Nanobody mutations against a LuxR family transcriptional regulator from Filimonas

Target sequence: MEKALRKQLIEEAKNKKSVMGVLSLKNTLTGKQYIEGSLNTDALVNRIRFSLKNGLLKNEALQKDWQELGESCFVFEVVHIVKRDEKLYTNYSKEIQKATTAVIAQQIISNGLLYNEL

Starting nanobody, numbered sequentially along the chain: QVQLQESGGGLVQAGGSLRLSCAASGRTFSIISMGWFRQAPGKEREFVAAVKWDDGRTYNADSVKGRFTISRDNAKNTVSLQMNSLKPEDTAVYYCAASLPGSSYNSAKFYWGQGTQVTVSS

Predicted complex (target, then binder):
């Protein structure tokens, strides 16, 4: 009881106002998207924006387009939310990975353009 | 490669309207999307609006939503920007842009017009 409950309470306090799920960064000129899952999508947005502004993002195509088109051409959006289940001790990292894979698969089926390398 | 030529800029009073046009020539059958960016003096170039060439889906920057409408004419390889309810902060050089496939897989190459001045007076 104590360890599992304590871990759950820590997780809820840690993520009380953060959204976990799948983030899209969209190039609004082309519709091309970069898809990544996170336990904290606000932190992910900050990390990606920081990397792009400093030329440090490992995704070279996205980094190049950002530099040429400018930040205003890109929109961050949470495209899938993974909800907390207060009744269960869920492995949210696994759930987020499943959701990310599903979002990417849906883009492939609909012929969406992706920065993600597959 | 493509060449882009803008037209329709000018001086207008606040609350007025302008319509910009951009004609594409060259390898136009490869166009993925076309759009508009703008740059005010001393500021970074910013995205305004875009249209996807295959399905006509449009995108607008929040600052111009409800006021600007982008449209395309595939037969003439032309994109237009109808600008209504213009404000002094819309004053900028407006650049047409086109996106085409790049030389490597999953890459894009961007082409730019020379720009047309829009000035909105109080």
């Amino acid at each position: 009881m104590e360890k599992a409950l304590r871990k759950q309470l820590i997780e809820e306090a840690k993520n009380k106002k953060s959204v976990m799920g799948v983030l899209s960064l969209k190039n609004t000129l082309t519709g091309k998207q970069y898809i990544e899952g996170s336990l904290n999508t606000d932190a992910l947005v900050n990390r990606i924006r920081f990397s792009l502004k400093n030329g440090l993002l490992k995704n070279e195509a996205l980094q190049k387009d950002w530099q040429e088109l400018g930040e205003s051409c890109f929109v961050f959006e949470v495209v899938h939310i993974v909800k907390r289940d207060e009744k269960l001790y869920t492995n949210y990292s696994k759930e987020i990975q499943k959701a990310t894979t599903a979002v990417i698969a849906q883009q492939i089926i609909s012929n969406g353009l992706l920065y993600n390398e597959l | 490669q493509v060449q882009l030529q803008e037209s329709g800029g000018g001086l207008v009073q606040a609350g007025g309207s302008l319509r910009l046009s951009c004609a594409a020539s060259g390898r136009t059958f490869s166009i993925i999307s076309m759009g508009w960016f703008r740059q005010a003096p001393g500021k970074e170039r910013e995205f305004v609006a875009a249209v996807k060439w295959d399905d006509g889906r449009t995108y607008n920057a929040d600052s111009v939503k409800g006021r600007f409408t982008i449209s395309r004419d595939n037969a003439k390889n032309t994109v237009s920007l109808q600008m209504n309810s213009l404000k002094p902060e819309d004053t900028a050089v407006y650049y047409c842009a086109a996106s085409l496939p790049g030389s490597s897989y999953n890459s894009a190459k961007f082409y730019w017009g020379q720009g047309t001045q829009v000035t909105v007076s109080s």

All structures and effects on binding described here are computed rather than measured, so they may be mistaken.

1. A50V + Y59F has a much lower predicted affinity than the parent sequence (the best design so far, here the starting nanobody). In the parent's CDR2, Ala50 rests against target Leu29, and Tyr59 against target Thr28 and Gly31. The mutant has no reliable binding pose. Valine may crowd Leu29, or the tyrosine hydroxyl may matter, but the two effects cannot be separated.

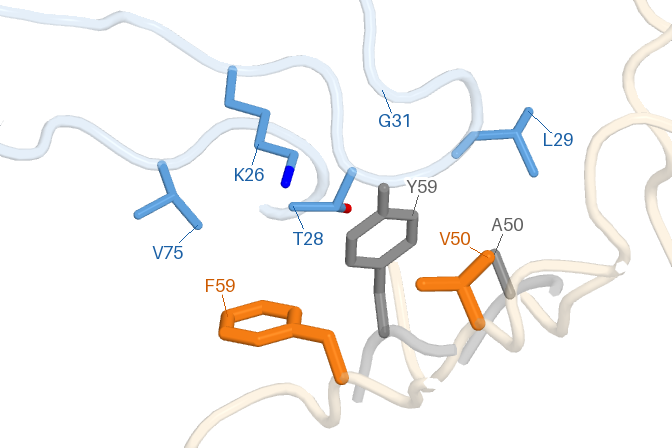
A50V + Y59F near target Lys26, Thr28, Leu29 and Gly31, with old side chains in gray, new ones in orange and target residues in blue. In every panel, a dashed line is a polar contact in that particular model; the description keeps to bonds found in a majority of the models.

2. F110K, in CDR3, is predicted to be strongly deleterious. The parent's Phe110 lies against target Leu29, Asp65, Glu68 and Leu69, whereas the lysine mutant finds no convincing placement. The acidic neighbors might seem to invite a positive charge, but covering the leucines with a nonpolar side chain probably matters more.

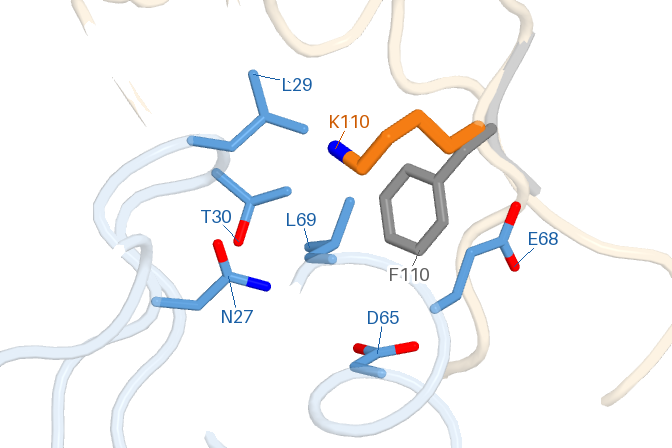
F110K overlaid on the parent's pose, with target Leu29, Asp65, Glu68 and Leu69.

3. With G35R, in CDR1, predicted affinity decreases sharply. The nanobody's Gly35 only grazes target Leu29, and with arginine there the complex cannot be modelled with confidence. The absence of a side chain may leave room that Leu29 needs, which a long, charged residue would take away.

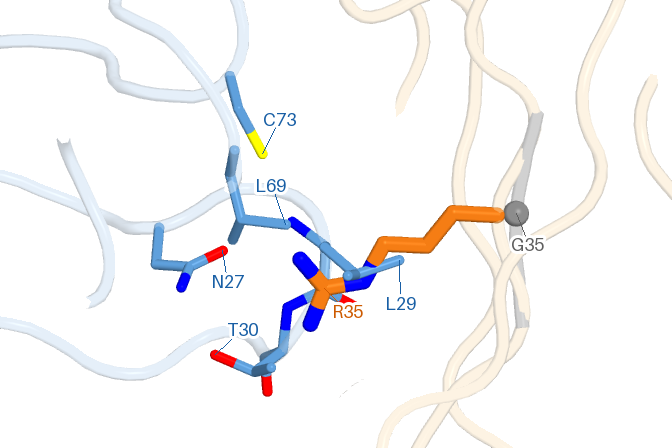
G35R overlaid on the parent's pose, with target Leu29, Thr30 and Leu69.

4. Predicted affinity is far lower for S99V. Ser99, in CDR3, sits at the edge of contact with target Leu29 and Thr30. Valine could in principle add nonpolar contact, yet no dependable pose emerges. Its branched side chain may be too wide beside this target loop, though the contacts do not establish a cause.

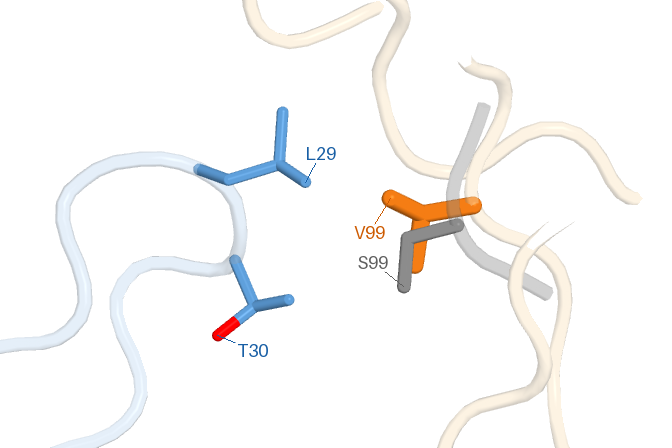
S99V beside target Leu29 and Thr30.

5. The CDR3 pair N106G + F110R is predicted to be highly deleterious. In the parent, Asn106 hydrogen-bonds to target Lys32, partly through its own backbone, and to the backbone of target Leu114. Glycine removes the asparagine side chain, while arginine puts a charge where Phe110 covered target Leu29 and Leu69. The mutant's pose is unresolved. The result resembles F110K, but either mutation could contribute.

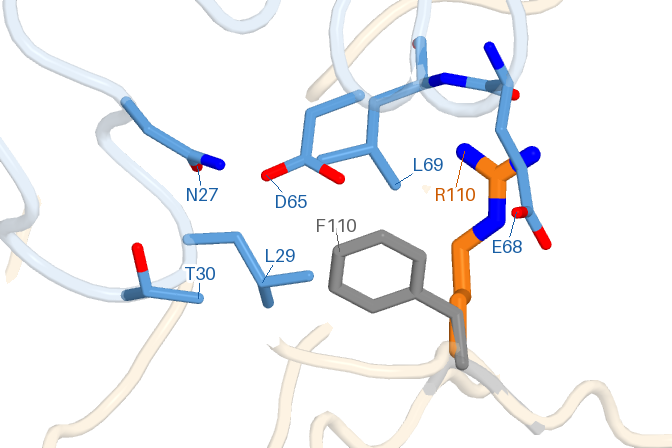
F110R from this double mutant, overlaid on the parent's pose with target Leu29, Asp65, Glu68 and Leu69.

6. S33D, in CDR1, greatly decreases predicted affinity. The nanobody's Ser33 forms a hydrogen bond with the backbone of target Leu29, and the aspartate mutant has no well-defined binding mode. A plausible reason is that serine is small and can donate a hydrogen bond, whereas aspartate is larger and its charged side chain can only accept them.

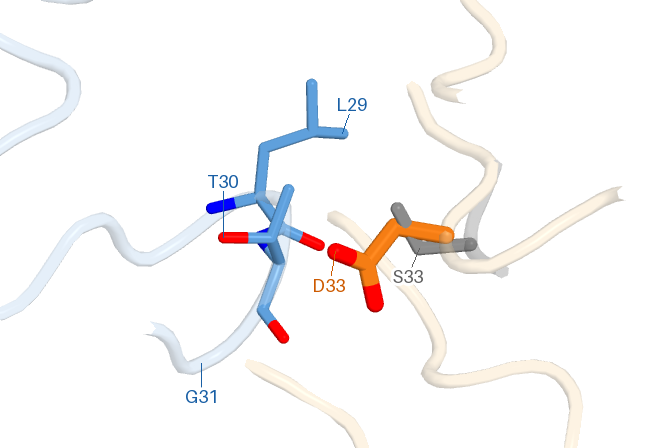
S33D overlaid on the parent's pose, with target Leu29, Thr30 and Gly31.

7. Y105S + N106F, both in CDR3, is predicted to be roughly neutral. Neither tyrosine nor serine at 105 makes lasting contact with the target. Phe106 keeps the backbone hydrogen bond to target Lys32, gives up asparagine's other bonds to target Lys32 and Leu114, and leans against target Glu117. The new contact may offset the lost ones. The parent sequence is retained.

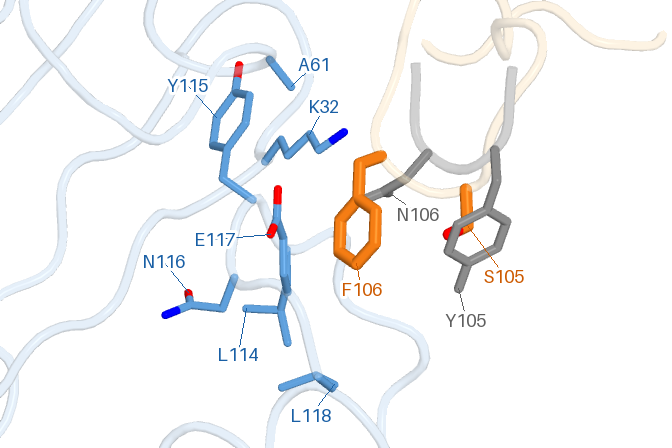
Y105S + N106F with target Lys32, Leu114 and Glu117.

8. Predicted affinity increases with F110L. Leucine keeps this CDR3 position in contact with target Leu29 and Leu69 but no longer reaches target Asp65 or Glu68, and the pose shifts. The nanobody's Ser99 now meets target Leu29 and Thr30, and its Ala108 meets Thr30. In the framework, Phe37 loses target Cys73, Phe47 loses target Thr28, and Arg45 loses its hydrogen bond to the Glu68 backbone. A smaller nonpolar side chain seems to let CDR3 settle closer to the target loop. This mutant becomes the parent sequence.

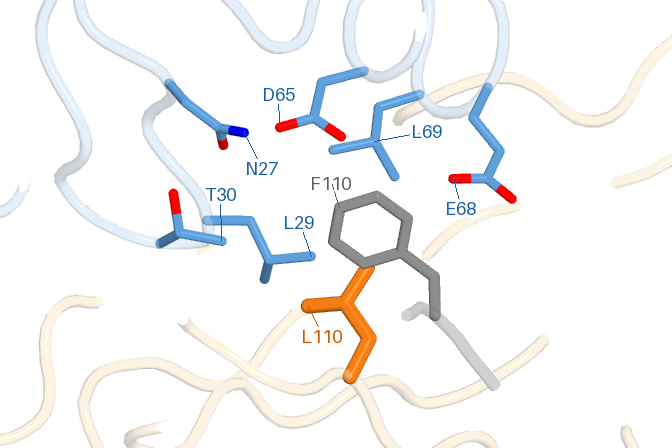
F110L among target Leu29, Thr30, Asp65, Glu68 and Leu69.

9. For A50S + S107Y, predicted affinity is essentially unchanged. In CDR2, Ala50 only brushes target Thr28, while Ser50 hydrogen-bonds to its backbone. In CDR3, residue 107 makes marginal contact with target Leu113 as either serine or tyrosine. A salt bridge also appears between the nanobody's Arg57 and target Glu77. The new polar interactions may only repay the cost of displacing water, and neither mutation is carried forward.

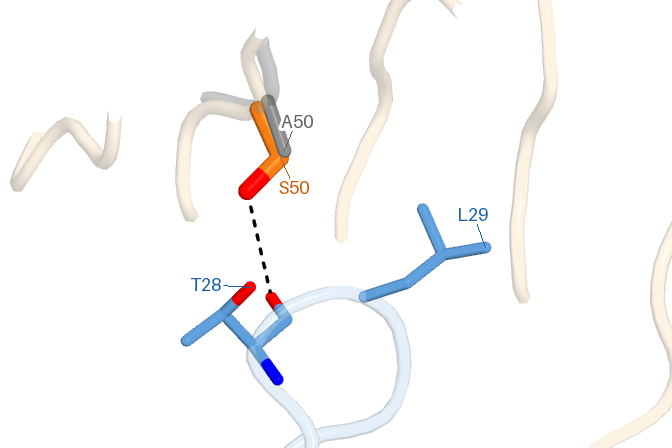
A50S from this double mutant, beside target Thr28 and Leu29.

10. K52F + L110I is predicted to be beneficial. In CDR2, Lys52 has no stable target contact, whereas Phe52 lies across target Thr28, Thr30 and Gly31. In CDR3, Ile110 keeps target Leu29 and Leu69 and adds Thr30. Hydrogen bonds also form from the nanobody's Phe47 backbone to target Ser72 and from its Tyr59 to target Lys26. Fuller coverage of the target loop probably explains the gain, though it cannot be assigned to one mutation. Both enter the parent sequence.

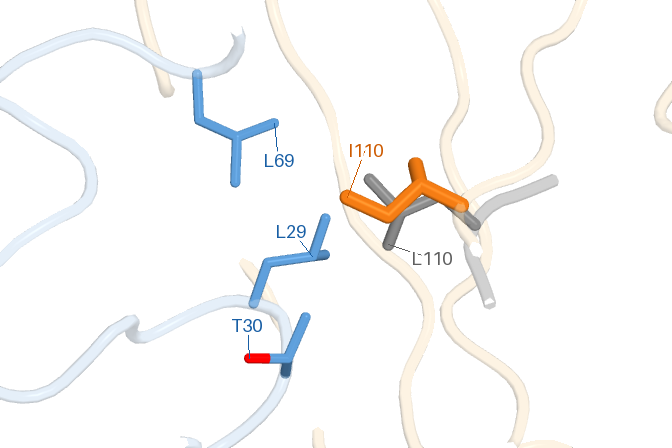
L110I from this double mutant, with target Leu29, Thr30 and Leu69.

11. With Y59H, in CDR2, predicted affinity is lower. The parent's Tyr59 contacts target Lys26 and Thr28 and hydrogen-bonds to Lys26. His59 retains only the Thr28 contact. Histidine is also a polar ring, but it is shorter and apparently cannot reach the lysine as the tyrosine hydroxyl does.

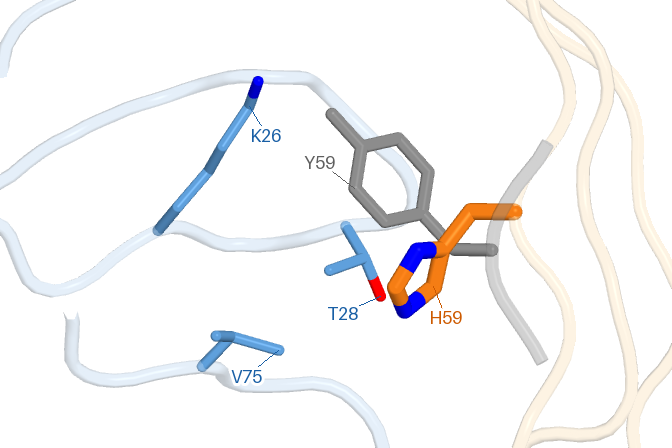
Y59H with target Lys26, Thr28 and Val75.

12. The CDR3 mutations N106V + A108E bring a large decrease in predicted affinity. Val106 keeps the backbone hydrogen bond to target Lys32 but loses the bond to the backbone of target Leu114. Glu108 touches target Thr30, as alanine does, and forms a salt bridge with Lys32, but it also sits close to the negative charge of target Asp65. The nanobody's Ser99 loses contact with target Leu29. Repulsion and lost contacts together appear to outweigh the salt bridge.

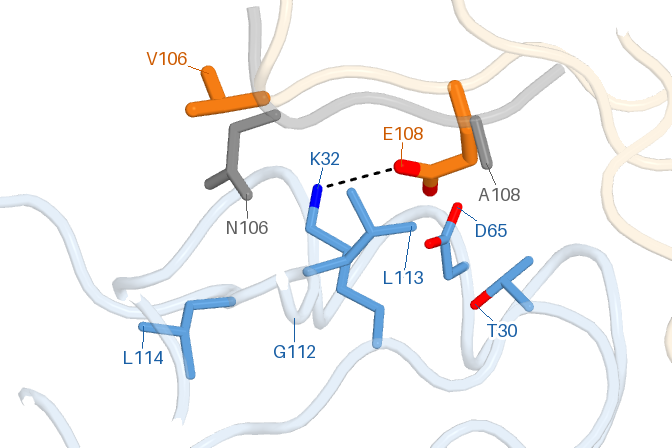
N106V + A108E with target Thr30, Lys32, Asp65 and Leu114.

13. I32Y + A50V is predicted to be severely deleterious. In the parent, Ile32 of CDR1 only skims target Thr30, and Ala50 of CDR2 rests against target Leu29. Both mutations add bulk next to the target loop, and no credible pose results. A50V also features in mutant 1, which casts suspicion on valine, but in both cases another mutation accompanies it.

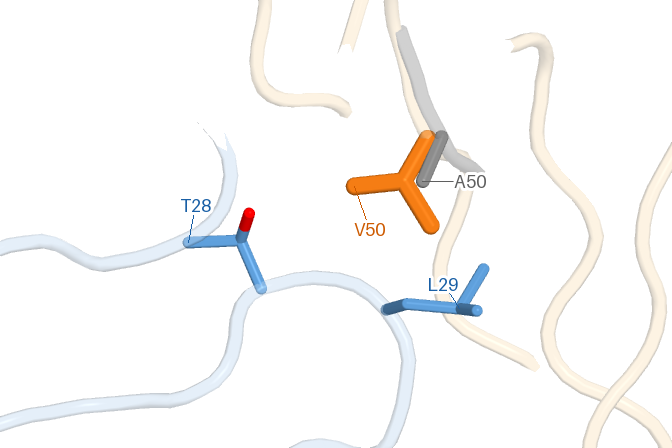
A50V from this double mutant, overlaid on the parent's pose with target Thr28 and Leu29.

14. Predicted affinity is much lower for F52L + Y59L. In the parent's CDR2, Phe52 covers target Thr28, Thr30 and Gly31, while Tyr59 contacts target Thr28 and bonds to target Lys26. The mutant cannot be placed reliably on the target. Leucine is nonpolar but offers neither a flat ring nor a hydroxyl, so shape and hydrogen bonding may both suffer.

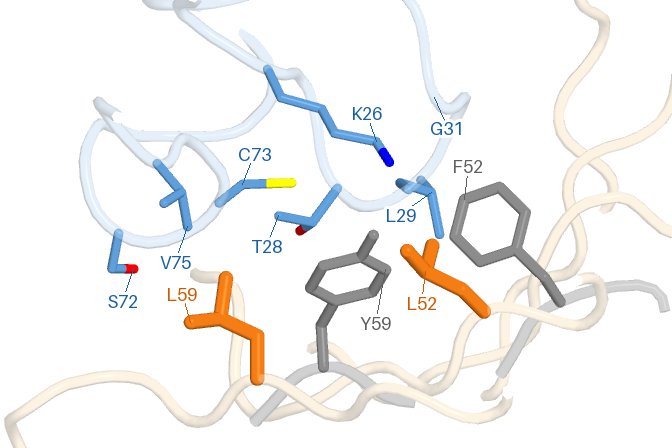
F52L + Y59L with target Lys26, Thr28, Leu29 and Gly31.

15. A50R + Y59D, also in CDR2, decreases predicted affinity by a wide margin. Arginine puts a large, charged group where Ala50 meets target Leu29. Aspartate complements the charge of target Lys26, but is much shorter than Tyr59 and lacks the ring that lies against target Thr28. With no trustworthy pose for the mutant, either explanation remains possible.

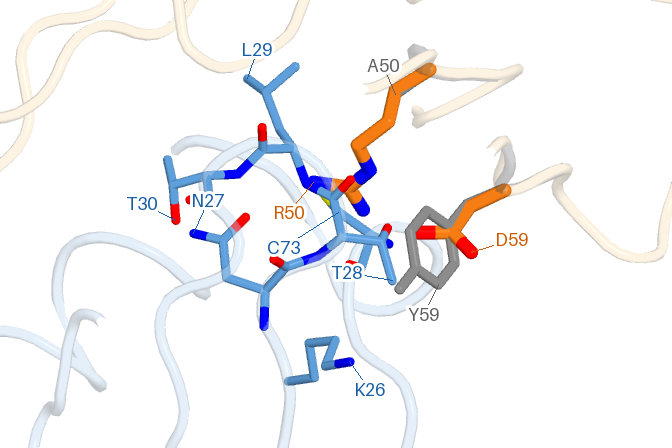
A50R + Y59D overlaid on the parent's pose, with target Lys26, Thr28 and Leu29.

16. The CDR3 mutation N106Y is predicted to be strongly deleterious. The parent's Asn106 bonds through its backbone to target Lys32 and also bonds to the backbone of target Leu114, while the mutant has no settled pose. Ring size alone is a poor explanation, since phenylalanine is tolerated in mutant 7, albeit with Y105S and an earlier parent. The contacts do not account for the difference.

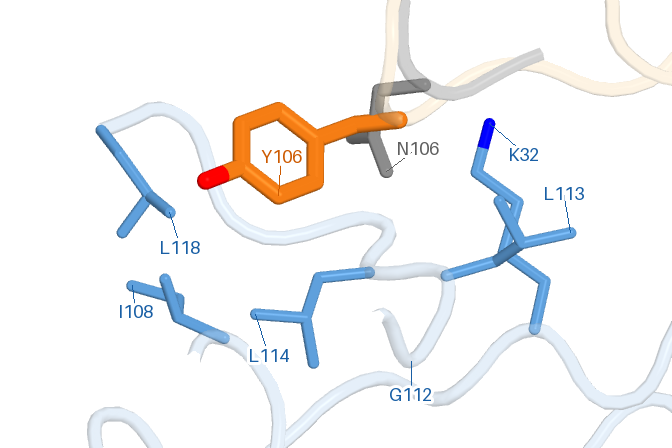
N106Y with target Lys32, Leu113 and Leu114.

17. For Y105F + N106M, predicted affinity decreases. CDR3 residue 105 remains without a persistent target contact. Met106 preserves the backbone hydrogen bond to target Lys32, but exchanges the bond to target Leu114 for nonpolar contact with target Leu113. That looks like an unfavorable trade in this parent, although an indirect effect of Y105F is possible.

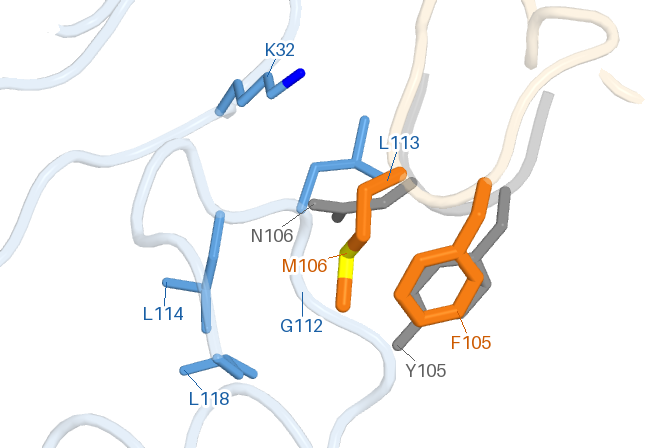
Y105F + N106M with target Lys32, Leu113 and Leu114.

18. Predicted affinity is far lower with S33T + F52I. In the parent, Ser33 of CDR1 hydrogen-bonds to the backbone of target Leu29, and Phe52 of CDR2 covers target Thr28, Thr30 and Gly31. The mutant's binding mode is uncertain. Threonine keeps a hydroxyl but adds a methyl group that may crowd the loop, and isoleucine lacks the flat face of phenylalanine. Either could be responsible.

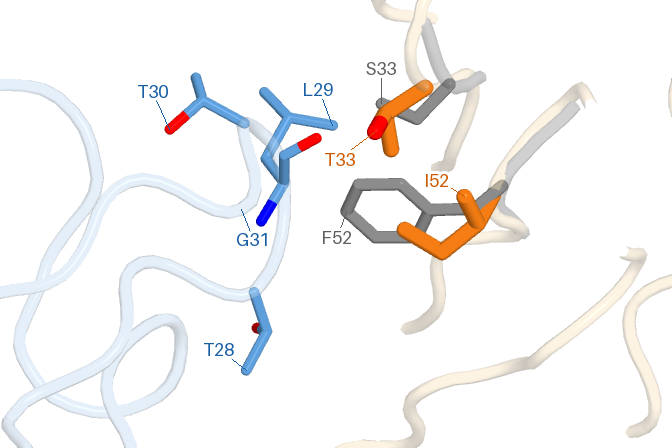
S33T + F52I overlaid on the parent's pose, with target Thr28, Leu29, Thr30 and Gly31.

19. G35L, in CDR1, is predicted to be highly deleterious. Whereas the parent's Gly35 lies just within reach of target Leu29, the mutant adopts a different pose, with Leu35 against target Ile109. Since both leucine and arginine fare badly here, the likely problem is size rather than charge alone.

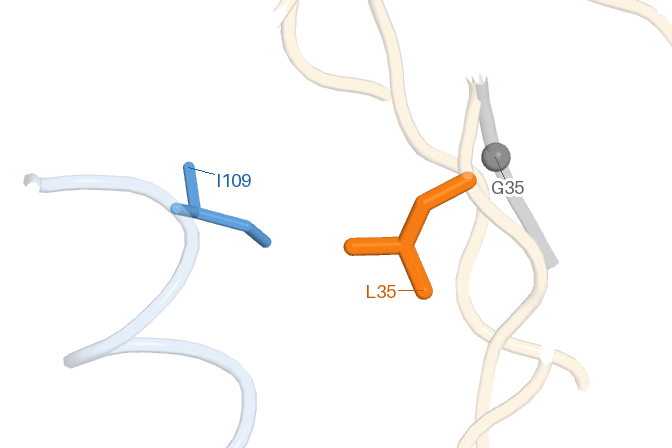
G35L beside target Ile109, with the parent nanobody overlaid on the mutant's pose.

The best design overall is mutant 10, which differs from the start by K52F + F110I. Its predicted affinity is much higher than that of the starting nanobody, and its interface is modelled with confidence.

Final sequence: QVQLQESGGGLVQAGGSLRLSCAASGRTFSIISMGWFRQAPGKEREFVAAVFWDDGRTYNADSVKGRFTISRDNAKNTVSLQMNSLKPEDTAVYYCAASLPGSSYNSAKIYWGQGTQVTVSS

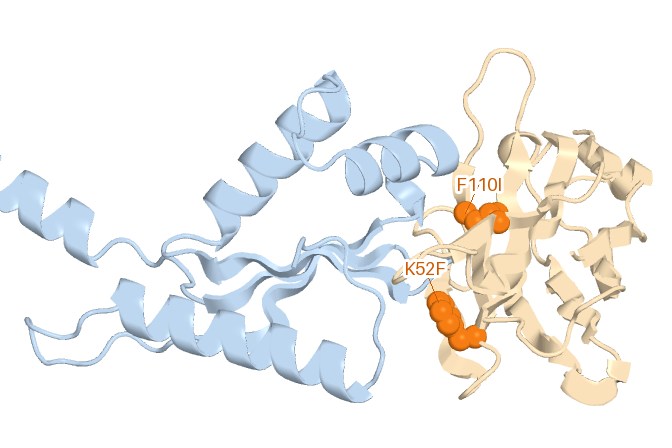
The whole final complex, with the target in pale blue, the nanobody in pale orange and the side chains that differ from the start as orange spheres.

The predictions favor a nanobody that closely surrounds the target's Thr28 to Gly31 segment, especially Leu29. Small residues suit this area: Ser33 bonds to the Leu29 backbone, Ala50, Ala97 and Ser99 lie against Leu29, Ala108 meets Thr30, and Gly35 appears to leave necessary room. Position 110 does best with a branched aliphatic side chain, leucine or isoleucine, spanning target Leu29 and Leu69. The framework residues Phe37, Phe47 and Trp112 cover the helical surface formed by target Leu69, Ser72 and Cys73, although their roles are not tested by mutation.

Around this center, the predictions favor tyrosine at 59 to reach target Lys26 and, on evidence from double mutants only, phenylalanine at 52 over target Thr28, Thr30 and Gly31. Asparagine is the safest choice at 106, where it links to target Lys32 and Leu114. They disfavor positive charge at 110, bulk at 35, aspartate at 33, valine at 99 and tyrosine at 106. Residues larger than serine at 50 and an acidic residue at 108, near target Asp65, also look risky, though neither is tested alone.